# Tuning a minibinder against a bacterial DNA glycosylase

A phenylalanine sat in a loop at the binding site, a greasy ring with arginines on either side. It belonged to the target, the bifunctional DNA-formamidopyrimidine glycosylase/DNA-(apurinic or apyrimidinic site) lyase from Acidimicrobiales.

Target sequence: MVPVSRSLSRGGSGGGETVWAASLRTWLRVPELPEVETIRRQLRSEIINQTVVRAGSHESQKFLPAREIMGRRFTELTRRGKYLIAECDGHKELIVHLGMTGQLLIDRGEQGSTMLDQYQRAWWSLDNGKTVVFRDVRRFGRIAVVDKGDYSQIPTLRDMGPEPFSAELTGDEVWRRTRGRTRRIKTQLLSQRLIAGVGNIYADEALFIARINPSLRSISGPQAQRLLDAVRTVLSEAIERGGTTLRDYRNLEGEGSNQHHLKCYGRGGQVCFVCAATLRSRIIDARTTTWCPQCQAR

Starting minibinder, 79 residues: MIIDFSFFLALGKKYQEEMYKSLGLDVSESEIDSGLVDISNKEYLKSDDFQDKMGDFAIAHNDTEQFFDLYEDIMKKLE

Folding the sequences together gives this model.
């Protein structure tokens, strides 16, 4: 029992995670595009034009790259799919994938860097006195430092499909990317090769709104356009709401709010808001999938 | 101890073979067919190496949710 108090069950005595609540935080066990974009916006204002005066990491080979931006100044923070990309001077980029349990936090120095020592995997102390901390309980997150734009060593980033909000992406392009594939459309969507940044939550939501059965192995041109429109809608609404936070029994405060607006994901056995049919839920291609059998008929 | 990988049977034999190799697990044909794998080296399952290999495979295949659930199940059985 790491905490002496029984903090896991109660959110604690009073403020709970006040130190963490004063910092950028919030998520969410499975960050998708909206959650990563929310973090990007919050973190950008904290790091832009700041110089890394110390860079440290856990001794693991997975986190040692974090040390390579020692002395560099952050010039921009962008996102590609579920990847955060922090541009640095010197033609370098710091690449961060949050994995499953990754969190980016701002430590203002008063607490030091040791709050949960085992889970603090990387840190970057800035010349403004703040420290960016990467915490990752399960170590599914990844950190890399690359030359600007050189993603040859990161195939999932190199080969990633188009950004959903790109003005150049059309329903015809989405349709062309689905042609000749044998996998189910939800699986294609999750691959990051059709549209970047869509995970399990927003795939179910988008397919529901587009009225597309998740098990279809091919879709029409009009269906592809509806899918793109639905993806854009669900992602933009989720971003406006600060993302989707799935609550645990500790009921953490300061969360995103999109979980209160989900129409399909996690609602198996409940009534469809559109047609009153009972939503079905099954494991399809190793993923829990929810859909309306009426609205999303094959 | 018996670890249940049967969740991944639906993804096909090639996926499973790549998964076990990537995780550093030497599995028999019958274990691949059932998805029930007997792993005697509990210290390896607890190691950072095993955890990192799971994360690597999960990210490479965009399966982080499924591998998170698997890893949580493994950790519960080790305790």
């Amino acid at each position: 029992m790491v905490p002496v108090s029984r903090s896991l069950s109660r959110g604690g005595s009073g403020g709970g995670e006040t130190v963490w609540a004063a910092s950028l935080r919030t998520w969410l066990r499975v960050p998708e595009l909206p959650e990563v974009e929310t973090i990007r916006r919050q973190l950008r204002s904290e790091i832009i034009n700041q110089t890394v005066v110390r860079a440290g990491s856990h001794e693991s080979q997975k986190f040692l790259p974090a040390r390579e931006i020692m002395g560099r100044r952050f010039t921009e923070l962008t996102r590609r799919g579920k990847y955060l990309i922090a541009e640095c001077d010197g033609h370098k980029e710091l690449i961060v994938h949050l994995g499953m349990t990754g969190q980016l936090l701002i430590d203002r120095g008063e607490q030091g860097s040791t709050m949960l020592d085992q889970y603090q995997r990387a840190w970057w102390s800035l010349d403004n006195g703040k420290t960016v901390v990467f915490r990752d309980v399960r170590r599914f997150g990844r950190i890399a430092v690359v030359d600007k734009g050189d993603y040859s060593q990161i195939p999932t980033l190199r080969d990633m499909g188009p950004e959903p909000f790109s003005a150049e992406l059309t329903g015809d392009e989405v349709w062309r990317r689905t042609r000749g594939r044998t996998r189910r459309i939800k699986t294609q969507l999750l691959s990051q090769r059709l549209i970047a940044g869509v995970g399990n939550i927003y795939a179910d939501e988008a397919l529901f709104i587009a009225r597309i059965n998740p098990s279809l192995r091919s879709i029409s041109g009009p269906q592809a356009q509806r899918l793109l429109d639905a993806v854009r809608t669900v992602l933009s609404e989720a971003i406006e709401r600060g993302g989707t936070t799935l609550r645990d029994y500790r009921n953490l405060e300061g969360e995103g709010s999109n979980q209160h607006h989900l129409k399909c994901y996690g609602r198996g056995g409940q009534v469809c808001f559109v047609c009153a049919a009972t939503l079905r839920s099954r494991i399809i291609d190793a993923r829990t999938t929810t859909w309306c059998p009426q609205c999303q008929a094959r | 101890m018996i670890i249940d990988f049967s969740f991944f049977l639906a993804l096909g034999k090639k996926y499973q073979e790549e998964m076990y190799k990537s995780l550093g697990l030497d599995v028999s044909e019958s274990e691949i067919d059932s998805g029930l794998v007997d792993i005697s080296n509990k210290e390896y399952l607890k190691s950072d190496d095993f955890q990192d290999k799971m994360g690597d495979f999960a990210i490479a295949h965009n399966d982080t949710e499924q591998f998170f659930d698997l890893y949580e199940d493994i950790m519960k059985k080790l305790e």

Every structure here was computed, and every effect on binding was a model's judgment of the interface, with nothing measured. A script made each candidate by applying one or two swaps to the incumbent, the best binder up to that point.

1. The first candidate paired Q51F with F68E. The binder's Gln51 had rested against target Arg138 and Arg139, and its Phe68 against target Met100, Thr101 and Arg138. The prediction classed this variant as strongly affinity-lowering, so the starting design stayed. The model could not place the candidate with confidence. Putting a charge beside the target's greasy Met100 was a plausible cause, though either swap could have been responsible.

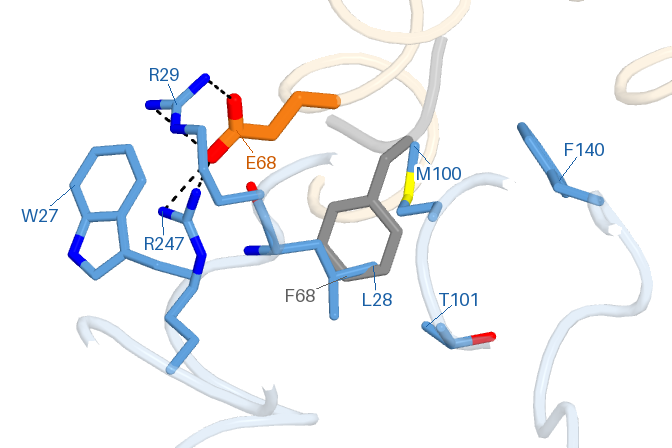
F68E near target Met100, Thr101 and Phe140, with the old side chain gray, the new one orange and target residues blue. Dashes in these pictures mark polar contacts in a single prediction; the text counts only contacts that most of the models share.

2. Q51R and D52E changed two binder neighbors. Gln51 had touched target Arg138 and Arg139, while Asp52 had touched target Lys62 and formed a salt bridge, a pairing of opposite charges, with Arg139. With both swaps introduced, the modelled complex was weaker, and neither was kept. Arg51 brought a positive charge close to Arg139 and Glu52 lacked the bridge, suggesting a poorer charge match.

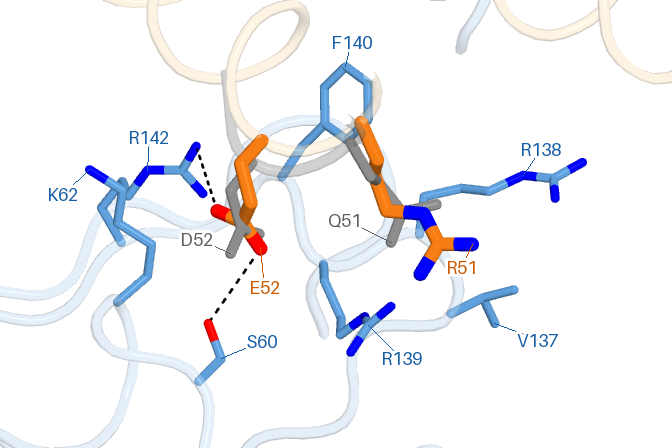
Q51R and D52E near target Lys62, Arg138, Arg139 and Arg142.

3. A60D replaced a binder alanine in helix 5 that had only grazed target Thr156. The computed verdict was a probable large improvement, making this the incumbent. Asp60 formed a salt bridge with target Arg142, and the binder's Ile59, Glu65 and Phe68 gained contacts with target Gly141, Met100 and Phe140, respectively. Giving the arginine another acidic partner probably drove the gain.

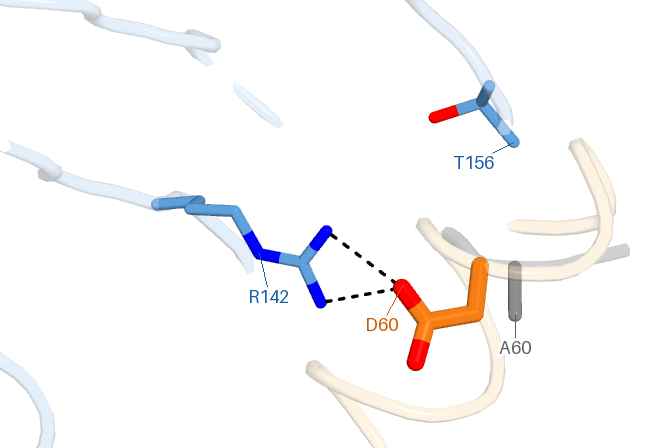
A60D with target Arg142 and Thr156.

4. E79K reversed the charge of the binder's last residue, which had no lasting contact with the target. The swap was expected to leave the binder about as able to bind as the incumbent, and it was not adopted. Lys79 found no steady partner either, so its charge presumably lay too far away to matter.

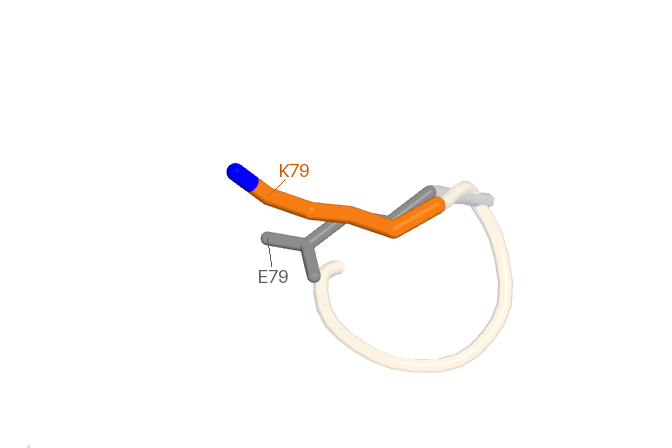
E79K, with no target residue near enough to draw.

5. F68Y added a hydroxyl to the binder's Phe68, which lay in helix 6 against target Met100, Thr101, Arg138 and Phe140. Predicted affinity seemed about the same as the incumbent's, and phenylalanine stayed. Tyr68 kept those contacts except Phe140, suggesting that either aromatic ring could cover this patch.

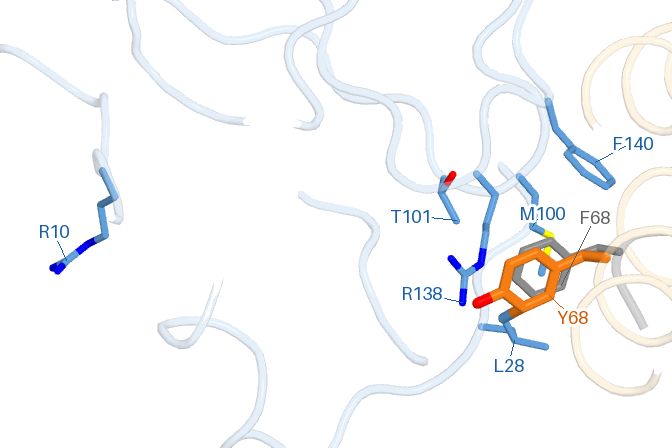
F68Y among target Met100, Thr101, Arg138 and Phe140.

6. I59E came with E65D. The binder's Ile59 had nestled against target His97, Gly141 and Arg142, while its Glu65 had touched target Met100 and hydrogen-bonded to Asn200. Computed binding strength fell far below the incumbent's, and the pair was dropped. No reliable arrangement of the complex emerged. Burying a charge at position 59 may have been costly, as may shortening the reach of position 65.

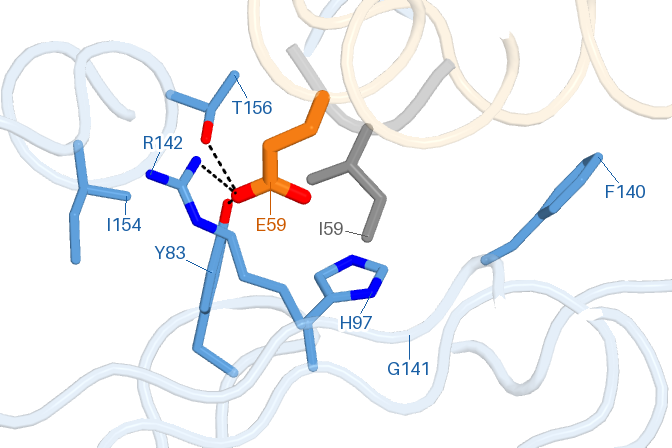
I59E near target His97, Gly141 and Arg142.

7. D56E and N62T came next. The binder's Asp56 had bridged target Lys62 and Arg142, and its loop residue Asn62 had engaged target Ser191, Gln192 and Arg287. The model labelled the variant sharply affinity-lowering, leaving the incumbent in place. Glu56 kept both bridges but lost a backbone hydrogen bond with Arg142. Thr62 left Gln192 and bonded to the target backbone at Leu190 instead of Ser191. Exact geometry apparently mattered at one or both positions.

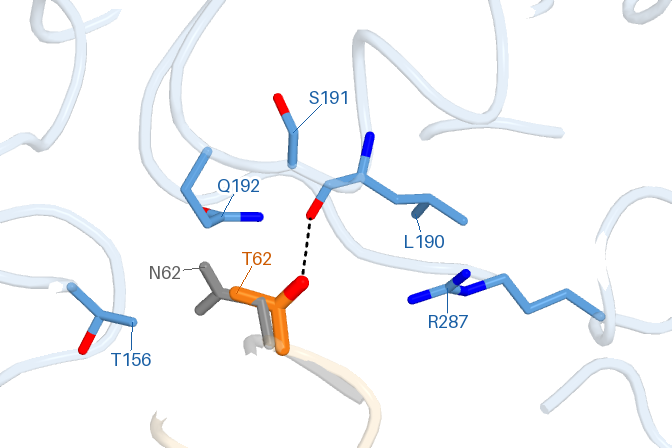
N62T near target Leu190, Ser191, Gln192 and Arg287.

8. D60F put an aromatic ring where the binder's Asp60 had paired with target Arg142. When it was introduced, the predicted complex was much weaker, so aspartate remained. Phe60 merely brushed target Pro155 and Thr156. It had given up a salt bridge for very little packing, which likely explained the loss.

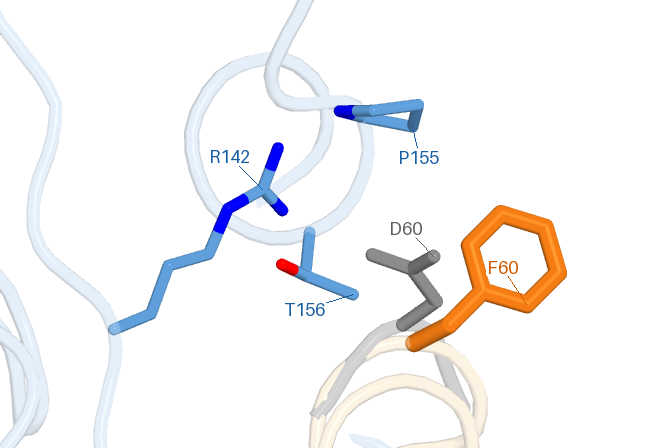
D60F with target Arg142, Pro155 and Thr156.

9. F7I was combined with D63M. The binder's Phe7, in helix 1, had leaned on target Ile283, and its loop residue Asp63 had formed a salt bridge with target Arg287. The computational call was a probable improvement, and both swaps were carried forward. Ile7 now met target Ala286, as did the binder's Phe8, while Met63 lay along Ala286 and Arg287. Nonpolar packing may have outweighed the lost bridge, but neither swap was tested alone.

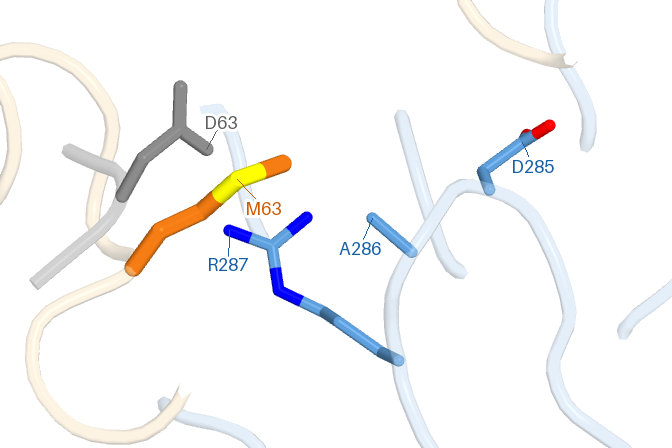
D63M beside target Asp285, Ala286 and Arg287.

10. D56R reversed the charge of the binder's Asp56, the partner of target Lys62 and Arg142. It was predicted to leave the binder far less able to bind, and it was discarded. Both salt bridges vanished, and Arg56 hardly reached Arg142. The two positive target residues probably repelled it.

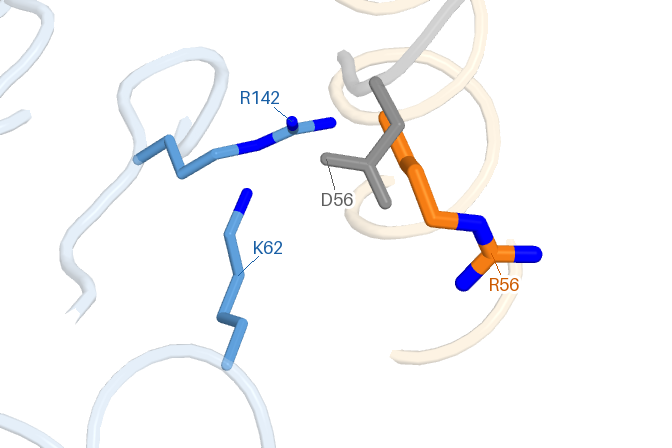
D56R with target Lys62 and Arg142.

11. A58Q enlarged the binder's Ala58, which had sat against target Phe140. Modelled affinity appeared lower than the incumbent's, so alanine stayed. Gln58 had nevertheless added contacts with target Gly99 and Met100, including a hydrogen bond to the latter's backbone. Elsewhere, some contacts formed while the binder's Phe8 and Met63 lost target Ala286. A polar amide may have suited this greasy spot poorly, though the contacts gave no clear explanation.

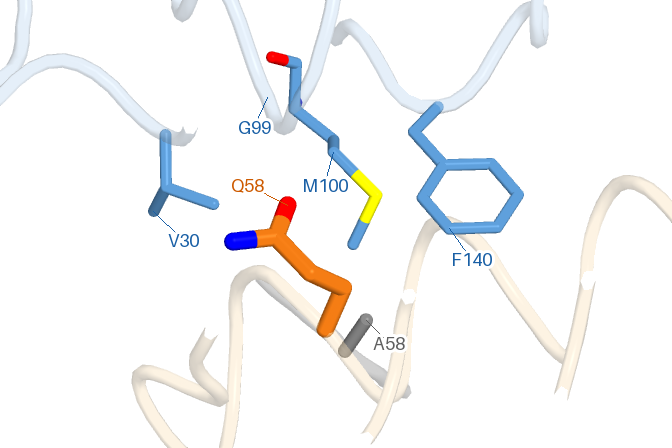
A58Q near target Val30, Gly99, Met100 and Phe140.

12. D52I and D60K replaced two binder acids, Asp52 having paired with target Arg139 and Asp60 with target Arg142. Predicted binding strength was far lower than for the incumbent, which stood. The model settled on no trustworthy placement. Removing both acids and adding a positive charge probably clashed with this basic surface, though each swap's share was unknown.

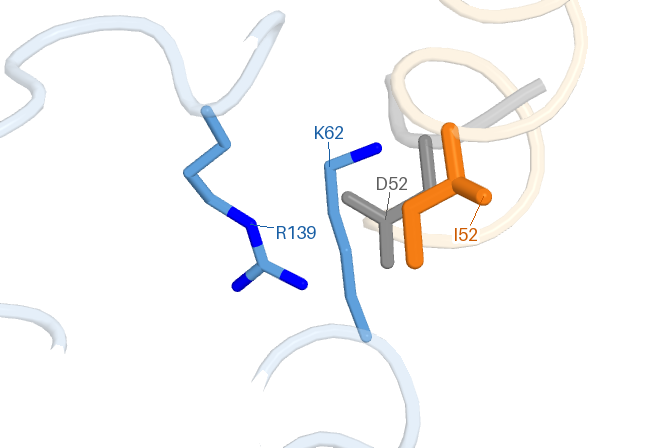
D52I near target Lys62 and Arg139, with the variant overlaid on the earlier design's pose.

13. D56Y arrived with Y71M. The binder's Asp56 had held target Lys62 and Arg142, and its Tyr71 had rested on target Arg138. The variant was computed to be strongly affinity-lowering and was set aside. Tyr56 lay against target Phe140 and Arg142 without the salt bridges, and Met71 made no lasting contact. The ring's packing seemingly could not repay the combined losses.

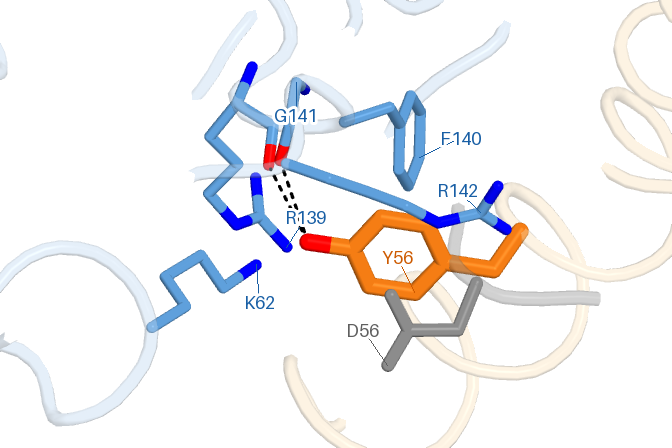
D56Y near target Lys62, Phe140 and Arg142.

14. A58Y returned to the binder alanine beside target Phe140. With tyrosine there, the modelled complex was about as tight as before, and the incumbent stayed. Tyr58 touched target Gly99, Met100 and Phe140, much as glutamine had. Size alone was therefore unlikely to have been glutamine's problem, and a ring perhaps suited these nonpolar neighbors better than an amide.

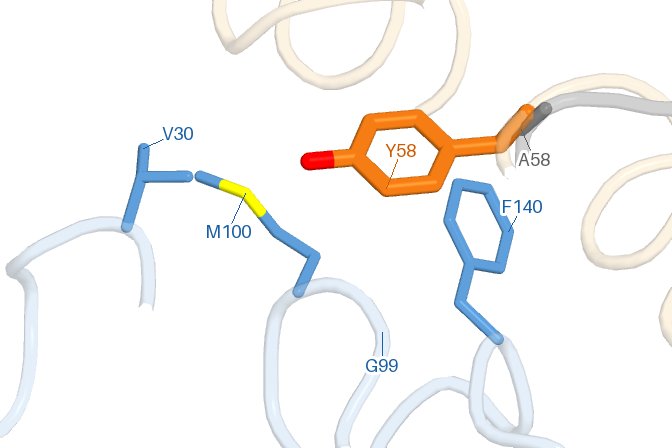
A58Y near target Val30, Gly99, Met100 and Phe140.

15. D48Q and D52I changed two binder aspartates a helical turn apart, both salt-bridged to target Arg139. The forecast was a probable large impairment, and neither swap survived. Gln48 still touched Arg139 and Ile52 still touched target Lys62, but both bridges were gone. Contact without charge pairing was apparently not enough here.

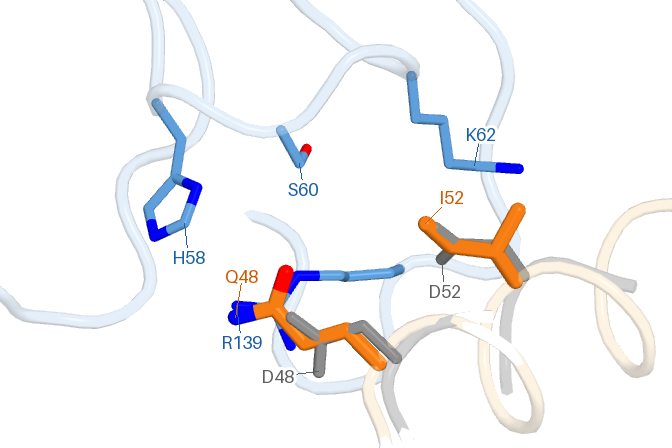
D48Q and D52I near target His58, Ser60, Lys62 and Arg139.

16. F8V was paired with G55M. The binder's Phe8 had touched target Ala286, and its Gly55, in helix 5, had skimmed target Phe140. The pair was expected to leave the binder much less able to bind, and the incumbent held. The candidate's position on the target was too uncertain to read. Methionine may have crowded the Phe140 loop, or valine may have weakened the packing of helix 1.

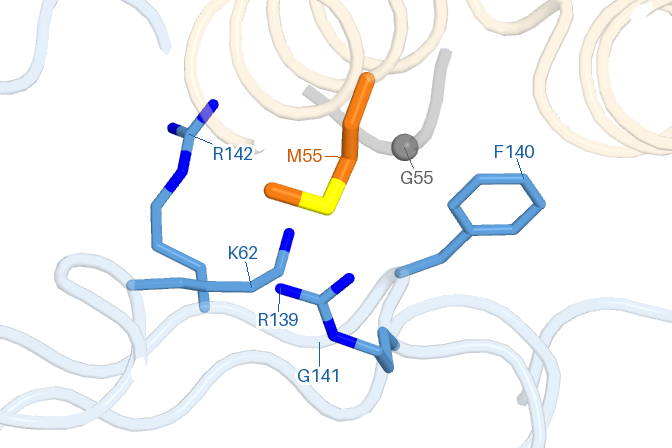
G55M near target Arg139, Phe140, Gly141 and Arg142.

17. D49E came with Q66S. The binder's Asp49 had no steady target partner, and its Gln66 had hydrogen-bonded to the backbone of target Ala286. Predicted affinity seemed higher than the incumbent's, and both swaps were kept. Glu49 still had no partner, and Ser66 preserved the bond. Elsewhere, the binder's Ile7 gained target Ile283 and its Asn62 regained the bond to target Ser191, while other contacts lapsed. These shifts did not clearly explain the gain or single out either swap.

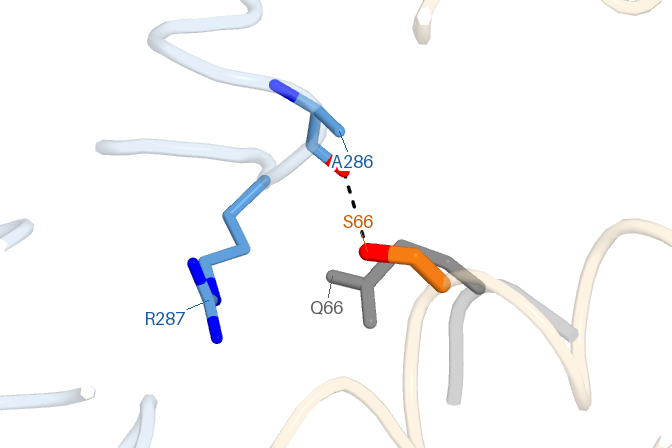
Q66S beside target Ala286 and Arg287.

That candidate was the best overall. It carried F7I, D49E, A60D, D63M and Q66S, had a confidently modelled interface, and was predicted to bind far better than the starting design.

Final sequence: MIIDFSIFLALGKKYQEEMYKSLGLDVSESEIDSGLVDISNKEYLKSDEFQDKMGDFAIDHNMTESFFDLYEDIMKKLE

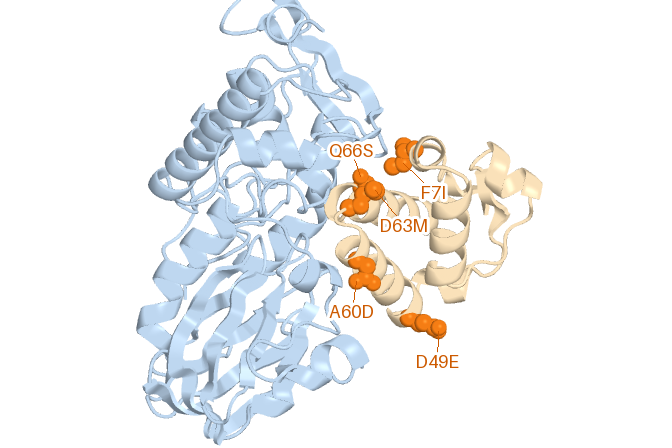
The final complex, with the target pale blue, the binder pale orange and side chains that differ from the start as orange spheres.

Above all, the predictions favored an acidic face on binder helix 5. There, Asp48 and Asp52 paired with target Arg139, Asp56 with target Lys62 and Arg142, and Asp60 with Arg142. Single swaps made the case clearest at positions 56 and 60. Every candidate that replaced one of these aspartates fared worse, even those using glutamate, although those carried a second swap.

Around target Phe140 and Met100, the favored designs kept nonpolar packing, with binder Met54, Ile59 and Tyr71, alanine or tyrosine at 58, and an aromatic ring at 68. Near target Ala286 and Arg287, they offered greasy side chains at binder positions 7, 8 and 63, plus hydrogen bonds from Asn62 and Ser66.

The predictions argued against positive charges facing the target's arginines, phenylalanine at 60 and glutamine at 58. On the weaker evidence of paired swaps, they also disfavored acids at 59 and 68 and a bulky replacement for the binder's Gly55.